# Nanobody swaps against a bacterial putative pre-16S rRNA nuclease

Target, a putative pre-16S rRNA nuclease: MIVLALDPGSRRVGVALSDPGGSFAFPQPPIEVTAGDGHLAAIARLVAERQVERIVVGLPIGLDGREGPAAKSARRFAAAVERATGRPVELFDERFTTTQAHREMIAAGRKRKHRRGAVDSAAAALLLESWLAARQEPHP

Starting nanobody, numbered sequentially along the chain: EVQLVESGGGLVQAGGSLRLFCAASGFPVGFFMMAWLRQAPGKRREWVALILMLGRIRYADSVKDRFTISRDNAKNTVSLQMNSLKPEDTAIYFCARAITYDEWLWGQGTQVTVSS

Folding the sequences together gives this model.
């Protein structure tokens, strides 16, 4: 099962794809956000070209369980993606992506002023790896 | 520019040990799946060890319990400790970064030769 993870930002959508077996996450070049929803069309093309079966979008809920503007924006983005692709979209609670090392890696990547290529999709890849790991756990 | 430079190869006696190093530039190794692959004379390139972004590790069955992959995010390096070496381990060893599940960026490789 090929899974696509999307991390929407103001200028770019971070992109990660799984392997066909659904075991690993691979950061991909991000998709530029455009005023005419061209990024939604680009996502739909990627989904069709890579035979994506499921899409994951991060849901940034605060530790107190409240949804702020970022979470509401993620829900709107997920709905738009579902309409554009016709594929089921899952919102994945980012509180389950739990390591301080994870946040430090993202912050270190963002200090680079020229965020280009697959490095700009590190958050999407980490989201996807976390989602895949949660599915692969045996009985609790 | 993205580069991977392997080092630490050489000639070693069977039963011996060797440590390979991979220096990465142009990207942080902790953001990607990193791997060691090898190619023996006349054979296809084969996967040896993987380390994932979150630190999960996988080994090929042929090297399990003998080889150890590690990553140093501060130095931006990946290493492969190879113990109990056998003549069958003779190969060019490549450090690699996954681009997709079937596409890799790799360096020029470092030769490991295990004599009997």
């Amino acid at each position: 099962m090929i899974v696509l993870a999307l991390d929407p930002g103001s200028r770019r959508v971070g992109v990660a794809l799984s392997d066909p077996g659904g075991s690993f996450a691979f950061p991909q070049p991000p998709i530029e956000v455009t005023a005419g929803d061209g990024h939604l069309a680009a996502i739909a093309r990627l989904v069709a070209e890579r035979q994506v079966e499921r899409i994951v979008v991060g849901l940034p809920i605060g530790l107190d369980g409240r949804e702020g503007p970022a979470a509401k924006s993620a829900r709107r983005f997920a709905a738009a993606v579902e309409r554009a692709t016709g594929r089921p979209v899952e919102l994945f609670d980012e509180r389950f992506t739990t390591t301080q090392a994870h946040r430090e890696m993202i912050a270190a990547g963002r200090k680079r002023k020229h965020r280009r290529g697959a490095v700009d999709s590190a958050a999407a890849a980490l989201l996807l790896e976390s989602w895949l790991a949660a599915r692969q756990e045996p009985h609790p | 520019e993205v580069q991977l430079v392997e080092s630490g190869g050489g000639l070693v006696q069977a039963g011996g040990s060797l440590r390979l190093f991979c220096a990465a530039s142009g990207f942080p190794v902790g953001f990607f799946m990193m791997a060691w692959l090898r190619q023996a004379p006349g054979k296809r390139r084969e996967w040896v060890a993987l380390i994932l972004m979150l630190g999960r590790i996988r080994y090929a069955d042929s090297v399990k319990d003998r080889f150890t992959i590690s990553r140093d995010n501060a130095k931006n390096t990946v290493s492969l400790q190879m113990n109990s070496l056998k003549p069958e381990d003779t190969a060019i060893y490549f450090c690699a970064r996954a681009i997709t599940y079937d596409e890799w960026l790799w360096g020029q490789g470092t030769q490991v030769t295990v004599s009997s």

All structures and changes in binding here come from prediction, not measurement.

## Step 1: Y101N

The binder's Tyr101, in CDR3, rests against the target's Asp19, Pro20 and Phe26. The thing to know about Y101N is that it leaves the predicted interaction about the same. Asn101 loses Pro20 but still reaches the other two, so the aromatic ring seems dispensable. The starting design remains the template.

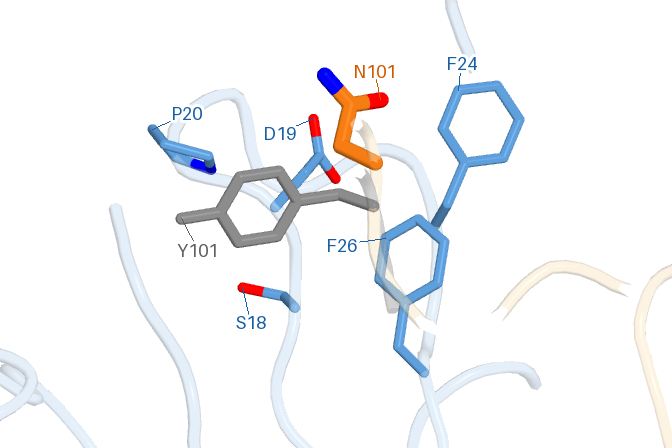
Y101N beside the target's Asp19, Pro20 and Phe26, with the old side chain gray, the new one orange and target residues blue. Each close-up shows one of several predicted models, with close polar atoms joined by dashes; the description keeps to bonds found in a majority of the models.

## Step 2: F32L + I99F

Phe32 in CDR1 contacts the target's Pro27, Ala118 and Val119, while Ile99 in CDR3 makes a backbone hydrogen bond to its Gln28. F32L + I99F leaves the nanobody a weaker binder by prediction, with no dependable placement on the target. Leucine may underfill the space at 32, or phenylalanine may crowd 99. Neither swap is kept.

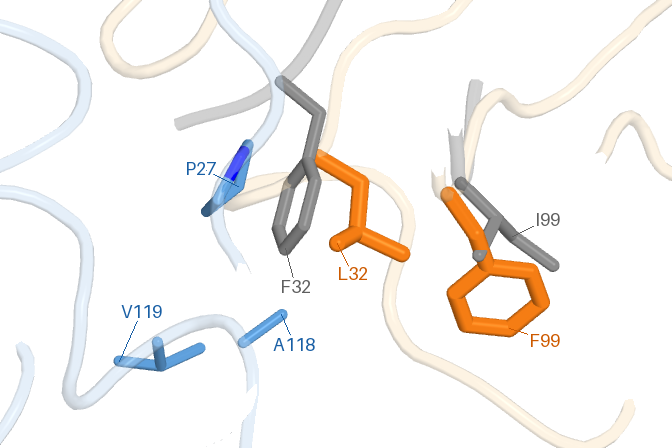
F32L + I99F with the target's Pro27, Ala118 and Val119.

## Step 3: L54E

Leu54 in CDR2 lies against the target's Leu126 and Glu129, and its backbone hydrogen-bonds to Glu129. For L54E, the model expects binding to fall, and the pose becomes uncertain. A likely reason is that glutamate replaces a hydrophobic partner for Leu126 with a negative charge next to Glu129. Leu54 stays.

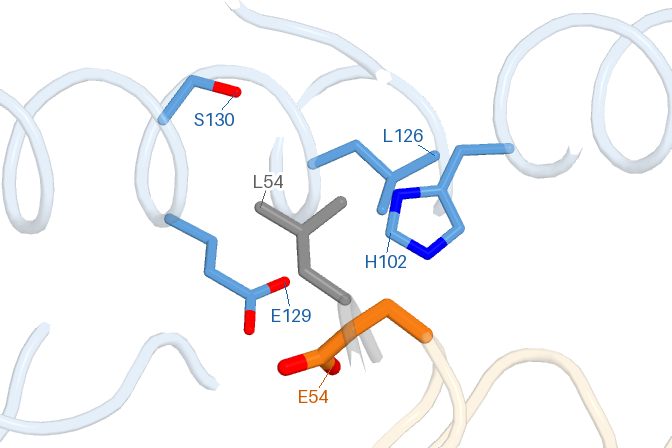
L54E near the target's Leu126, Glu129 and Ser130.

## Step 4: G26T + P28R

In CDR1, Gly26 has no consistent target contact and Pro28 only grazes the target's Val119. Put simply, G26T + P28R is predicted to make this binder stick less tightly. No reliable complex emerges, and such sparse contacts do not explain why. Replacing both a glycine and a proline could reshape the loop, and arginine may be unwelcome near the target's basic stretch from Arg110 to Arg116. The pair is dropped.

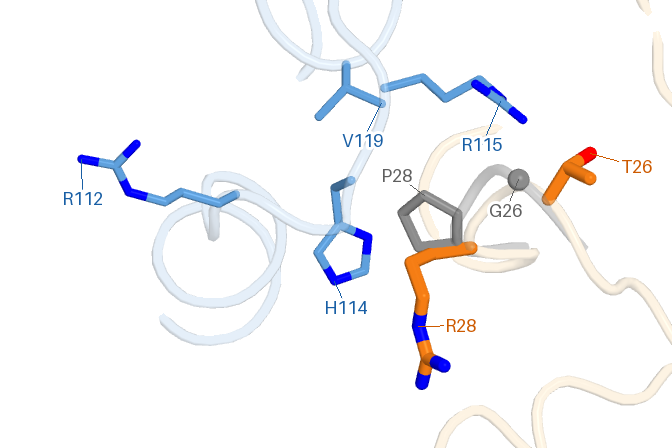
G26T + P28R with the target's Arg112, His114, Arg115 and Val119.

## Step 5: F31L

Phe31 in CDR1 sits on a hydrophobic target patch made of Met105, Ile106, Val119 and Ala122. After F31L, the binder is predicted to bind tighter.

Leu31 retains this patch and adds the target's His102. CDR2 adjusts too: Met53 gains a backbone hydrogen bond to His102 and trades contact with Ala122 for Glu129, and Arg56 reaches the target's Ala133. In CDR3, Ile99 loses its bond to Gln28. The smaller, still hydrophobic leucine probably lets CDR1 and CDR2 settle better against the target's helices. This design becomes the template.

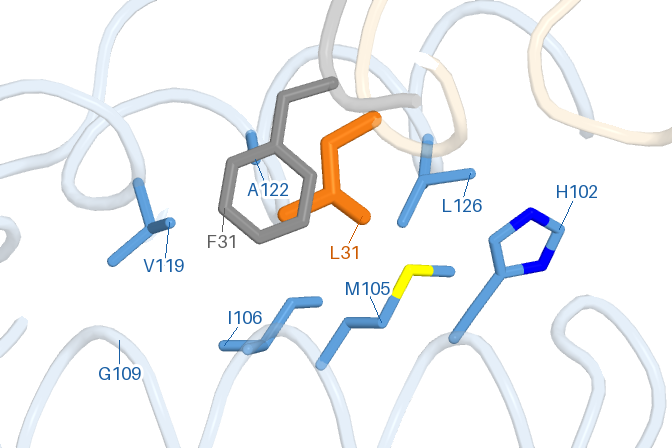
F31L among the target's His102, Met105, Ile106, Val119 and Ala122.

## Step 6: L52N

Leu52 in CDR2 touches the target's Phe24 and Glu129. When L52N is introduced, the modelled complex is weaker.

Asn52 keeps Phe24 and hydrogen-bonds to Glu129, the binder's Arg56 forms a salt bridge with that glutamate, and Ile99 regains its bond to Gln28. However, Met53 and Leu54 both lose their backbone hydrogen bonds to Glu129, and Leu54 leaves the target's Ser130. The short amide seems to compete with the loop backbone for Glu129, so a new hydrogen bond can cost more than it brings. The swap is discarded.

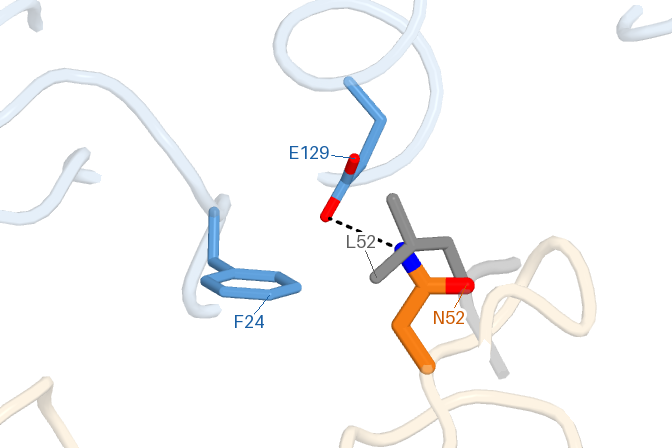
L52N with the target's Phe24 and Glu129.

## Step 7: G30P

Gly30 in CDR1 brushes the target's His102 and Met105. The thing to know about G30P is that the computed interaction hardly changes. Pro30 leans on Met105 and makes a backbone hydrogen bond to His102. The loop apparently accommodates a rigid residue here without profiting from it, and the template keeps Gly30.

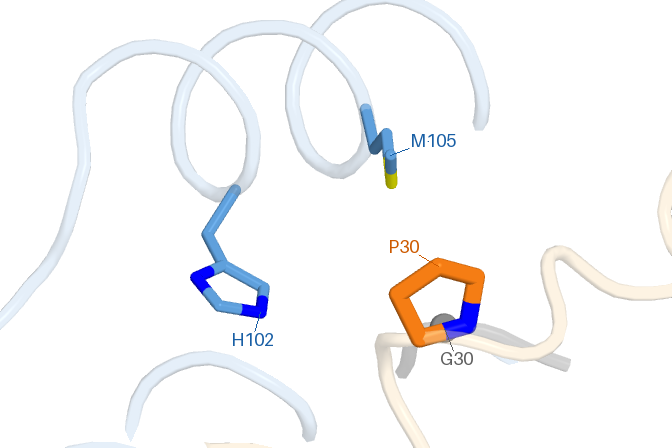
G30P beside the target's His102 and Met105.

## Step 8: R58F

Arg58 in CDR2 makes only glancing contact with the target's Phe24 and Gln136. R58F leaves the nanobody about an equally good binder in the model. Phe58 just skims Phe24, and the binder's Arg56 loses Ala133. Position 58 seems too peripheral in this pose for a ring to add much. Arg58 stays.

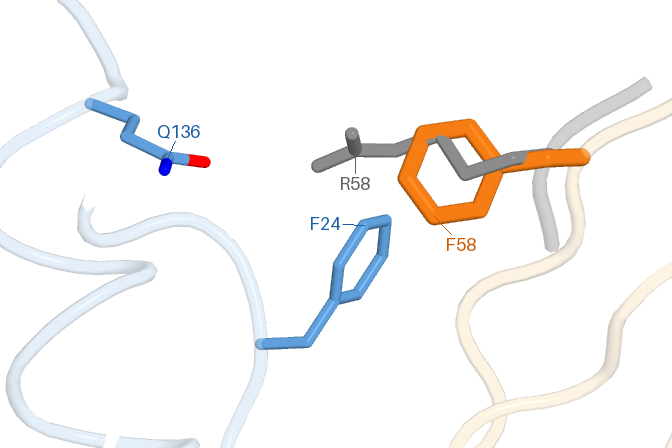
R58F with the target's Phe24 and Gln136.

## Step 9: M53Y + T100L

Met53 in CDR2 covers the target's Ala125, Leu126 and Glu129, with backbone hydrogen bonds to His102 and Glu129. Thr100 in CDR3 lightly touches the target's Phe26 and Gln28. For M53Y + T100L, the model expects binding to fall.

Tyr53 extends to the target's Pro27 but loses both hydrogen bonds, while Leu100 meets its Leu17 and Phe26. Elsewhere, Leu31 loses Ile106, Leu54 trades Ser130 for His102, and Arg56 leaves Ala133, though Arg58 engages Phe24 and Ile99 bonds to Gln28. The bulky tyrosine may push CDR2 out of position, but its effect cannot be separated from that of Leu100. Both are dropped.

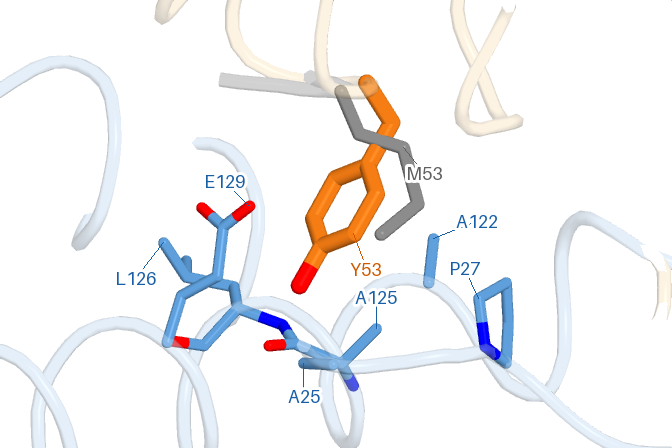
M53Y near the target's Pro27, Ala125, Leu126 and Glu129, with the old binder laid onto the new pose.

## Step 10: L54Y + A98Q

Leu54 contacts the target's Leu126, Glu129 and Ser130 and hydrogen-bonds to Glu129 through its backbone. Ala98 in CDR3 sits against the target's Phe26. Put simply, L54Y + A98Q is expected to make this binder stick far less tightly, and the model cannot place it with confidence. Both swaps put larger, more polar side chains into hydrophobic contacts, so either could be responsible. The template is unchanged.

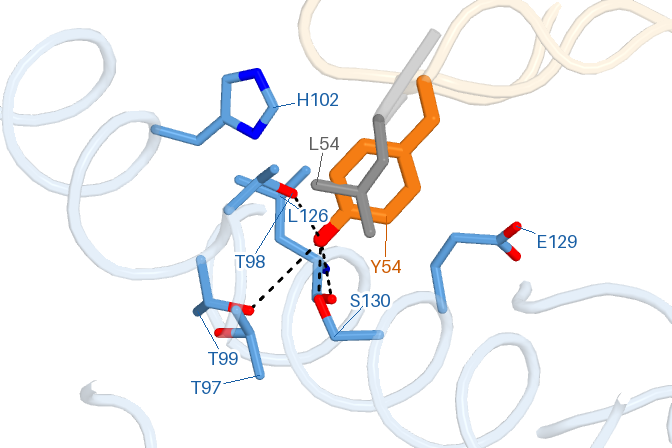
L54Y with the target's His102, Leu126, Glu129 and Ser130.

## Step 11: A98P + Y101K

Ala98 and Tyr101 both touch the target's Phe26, and Tyr101 also reaches Asp19 and Pro20. After A98P + Y101K, the binder is predicted to bind much tighter.

Pro98 contacts both Phe26 and Pro27. Lys101 gives up Asp19 and Pro20, keeps Phe26 and adds a backbone hydrogen bond to Gln28, although its charge lies near the target's positive Arg50. The binder's Phe32 loses Pro27, and Arg56 loses Ala133. Proline may stiffen CDR3 in a shape that suits the target's Phe26 to Gln28 stretch, but the gain belongs to the pair. Both swaps enter the template.

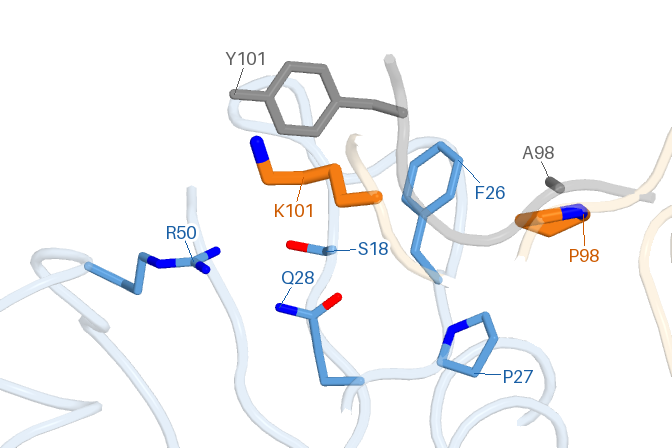
A98P + Y101K near the target's Phe26, Pro27, Gln28 and Arg50, with the old binder laid onto the new pose.

## Step 12: G30D + R58N

In this template, Gly30 makes a backbone hydrogen bond to the target's His102, and Arg58 rests on its Phe24. When G30D + R58N is introduced, the predicted complex is far weaker and has no trustworthy pose. Both positions tolerated a nonpolar replacement earlier, so the trouble may be a charge beside the target's Met105, a side chain too short and polar for Phe24, or both. Neither swap is carried forward.

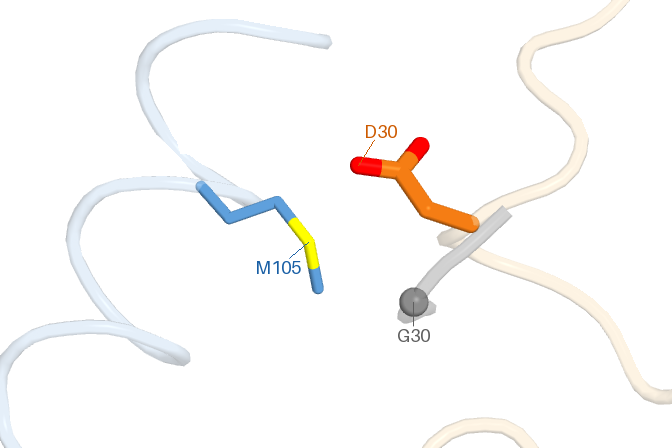
G30D beside the target's Met105.

## Step 13: R56E

Arg56 in CDR2 now hydrogen-bonds to the target's Gln136 and to the backbone of its Ser23. The thing to know about R56E is that it weakens the predicted interaction. Glu56 loses both bonds and makes only faint contact with the target's His139. Glutamate is shorter and cannot donate hydrogen bonds as arginine does, which probably explains the loss. Arg56 stays.

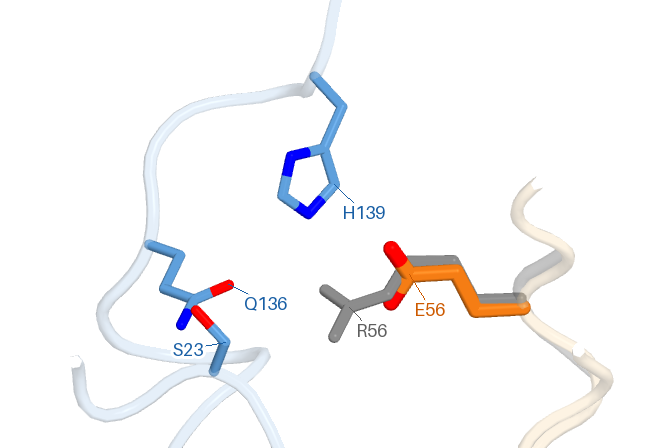
R56E with the target's Ser23, Gln136 and His139.

## Step 14: L52K + M53I

Leu52 touches the target's Phe24 and Glu129. Met53 covers Ala125, Leu126 and Glu129 and bonds through its backbone to His102 and Glu129. L52K + M53I leaves the nanobody a stronger binder by prediction.

Lys52 retains both contacts and adds a hydrogen bond to the backbone of the target's Ser23. Ile53 covers the same helical patch and keeps the bond to Glu129, but not the one to His102. Unlike asparagine, lysine has a long hydrocarbon stem, which may stand in for leucine while its tip reaches Ser23. Compact isoleucine may also suit the helix, and neither swap is tested alone. The pair joins the template.

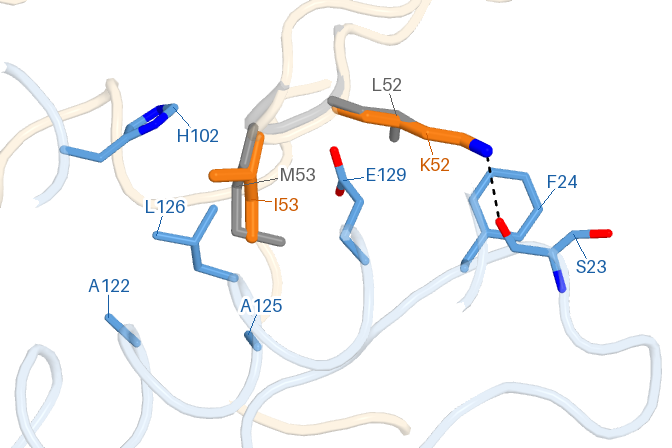
L52K + M53I with the target's Ser23, Phe24, Ala125, Leu126 and Glu129.

## Step 15: I57T + K101I

Ile57 in CDR2 has no lasting target contact. Lys101 touches the target's Phe26 and makes a backbone hydrogen bond to Gln28. For I57T + K101I, the model expects binding to hold. Thr57 remains off the target, while Ile101 keeps both interactions and adds the target's Leu17. The charge at 101 therefore seems unnecessary, consistent with a hydrogen bond that uses the backbone. The template stays as it is.

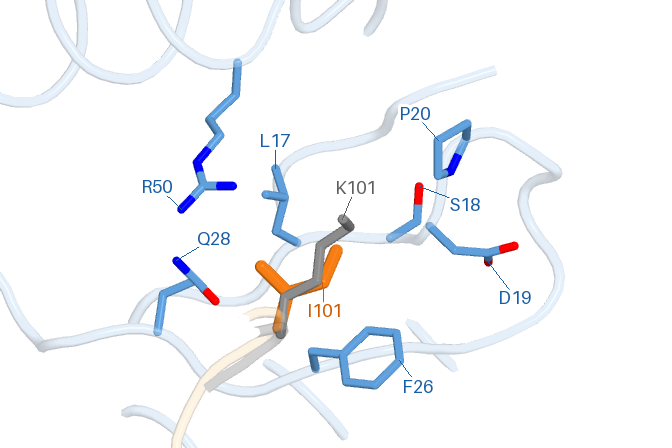
K101I near the target's Leu17, Phe26, Gln28 and Arg50.

## The best design

The best design carries F31L + L52K + M53I + A98P + Y101K. It is predicted to bind far better than the starting nanobody, with a confidently modelled interface.

Final sequence: EVQLVESGGGLVQAGGSLRLFCAASGFPVGLFMMAWLRQAPGKRREWVALIKILGRIRYADSVKDRFTISRDNAKNTVSLQMNSLKPEDTAIYFCARPITKDEWLWGQGTQVTVSS

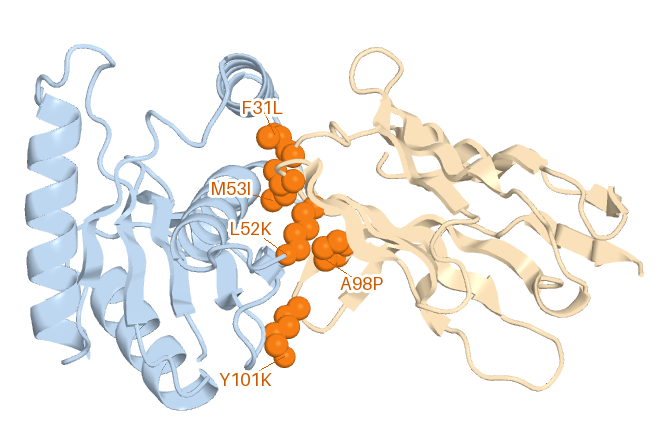
The whole final complex, with the target pale blue, the binder pale orange and the side chains that differ from the start as orange spheres.

## What this target wants

The predictions favor nonpolar cover for the target's Phe24 and Phe26. The binder's Met33, Leu50 and the stem of Lys52 cover Phe24, while Met33, Pro98, Lys101 and Trp104 surround Phe26. Proline at 98 and lysine at 52 each belong to a favored pair of swaps. Position 101 accepts varied side chains, and in the final design its backbone bonds to the target's Gln28.

Against the target's helices, the predictions favor medium-sized aliphatic residues: Leu31 on Met105 and Ile106, and Ile53 and Leu54 around Leu126. The backbone hydrogen bonds from 53 and 54 to the target's Glu129 appear worth preserving, as does a long hydrogen-bond donor such as arginine at 56.

They disfavor glutamate at 54 or 56 and asparagine at 52. Tyrosine at 53 or 54, glutamine at 98, aspartate at 30, asparagine at 58, and the replacements tried for Gly26, Pro28, Phe32, Ile99 and Thr100 also call for caution, though each appears only within a disfavored pair.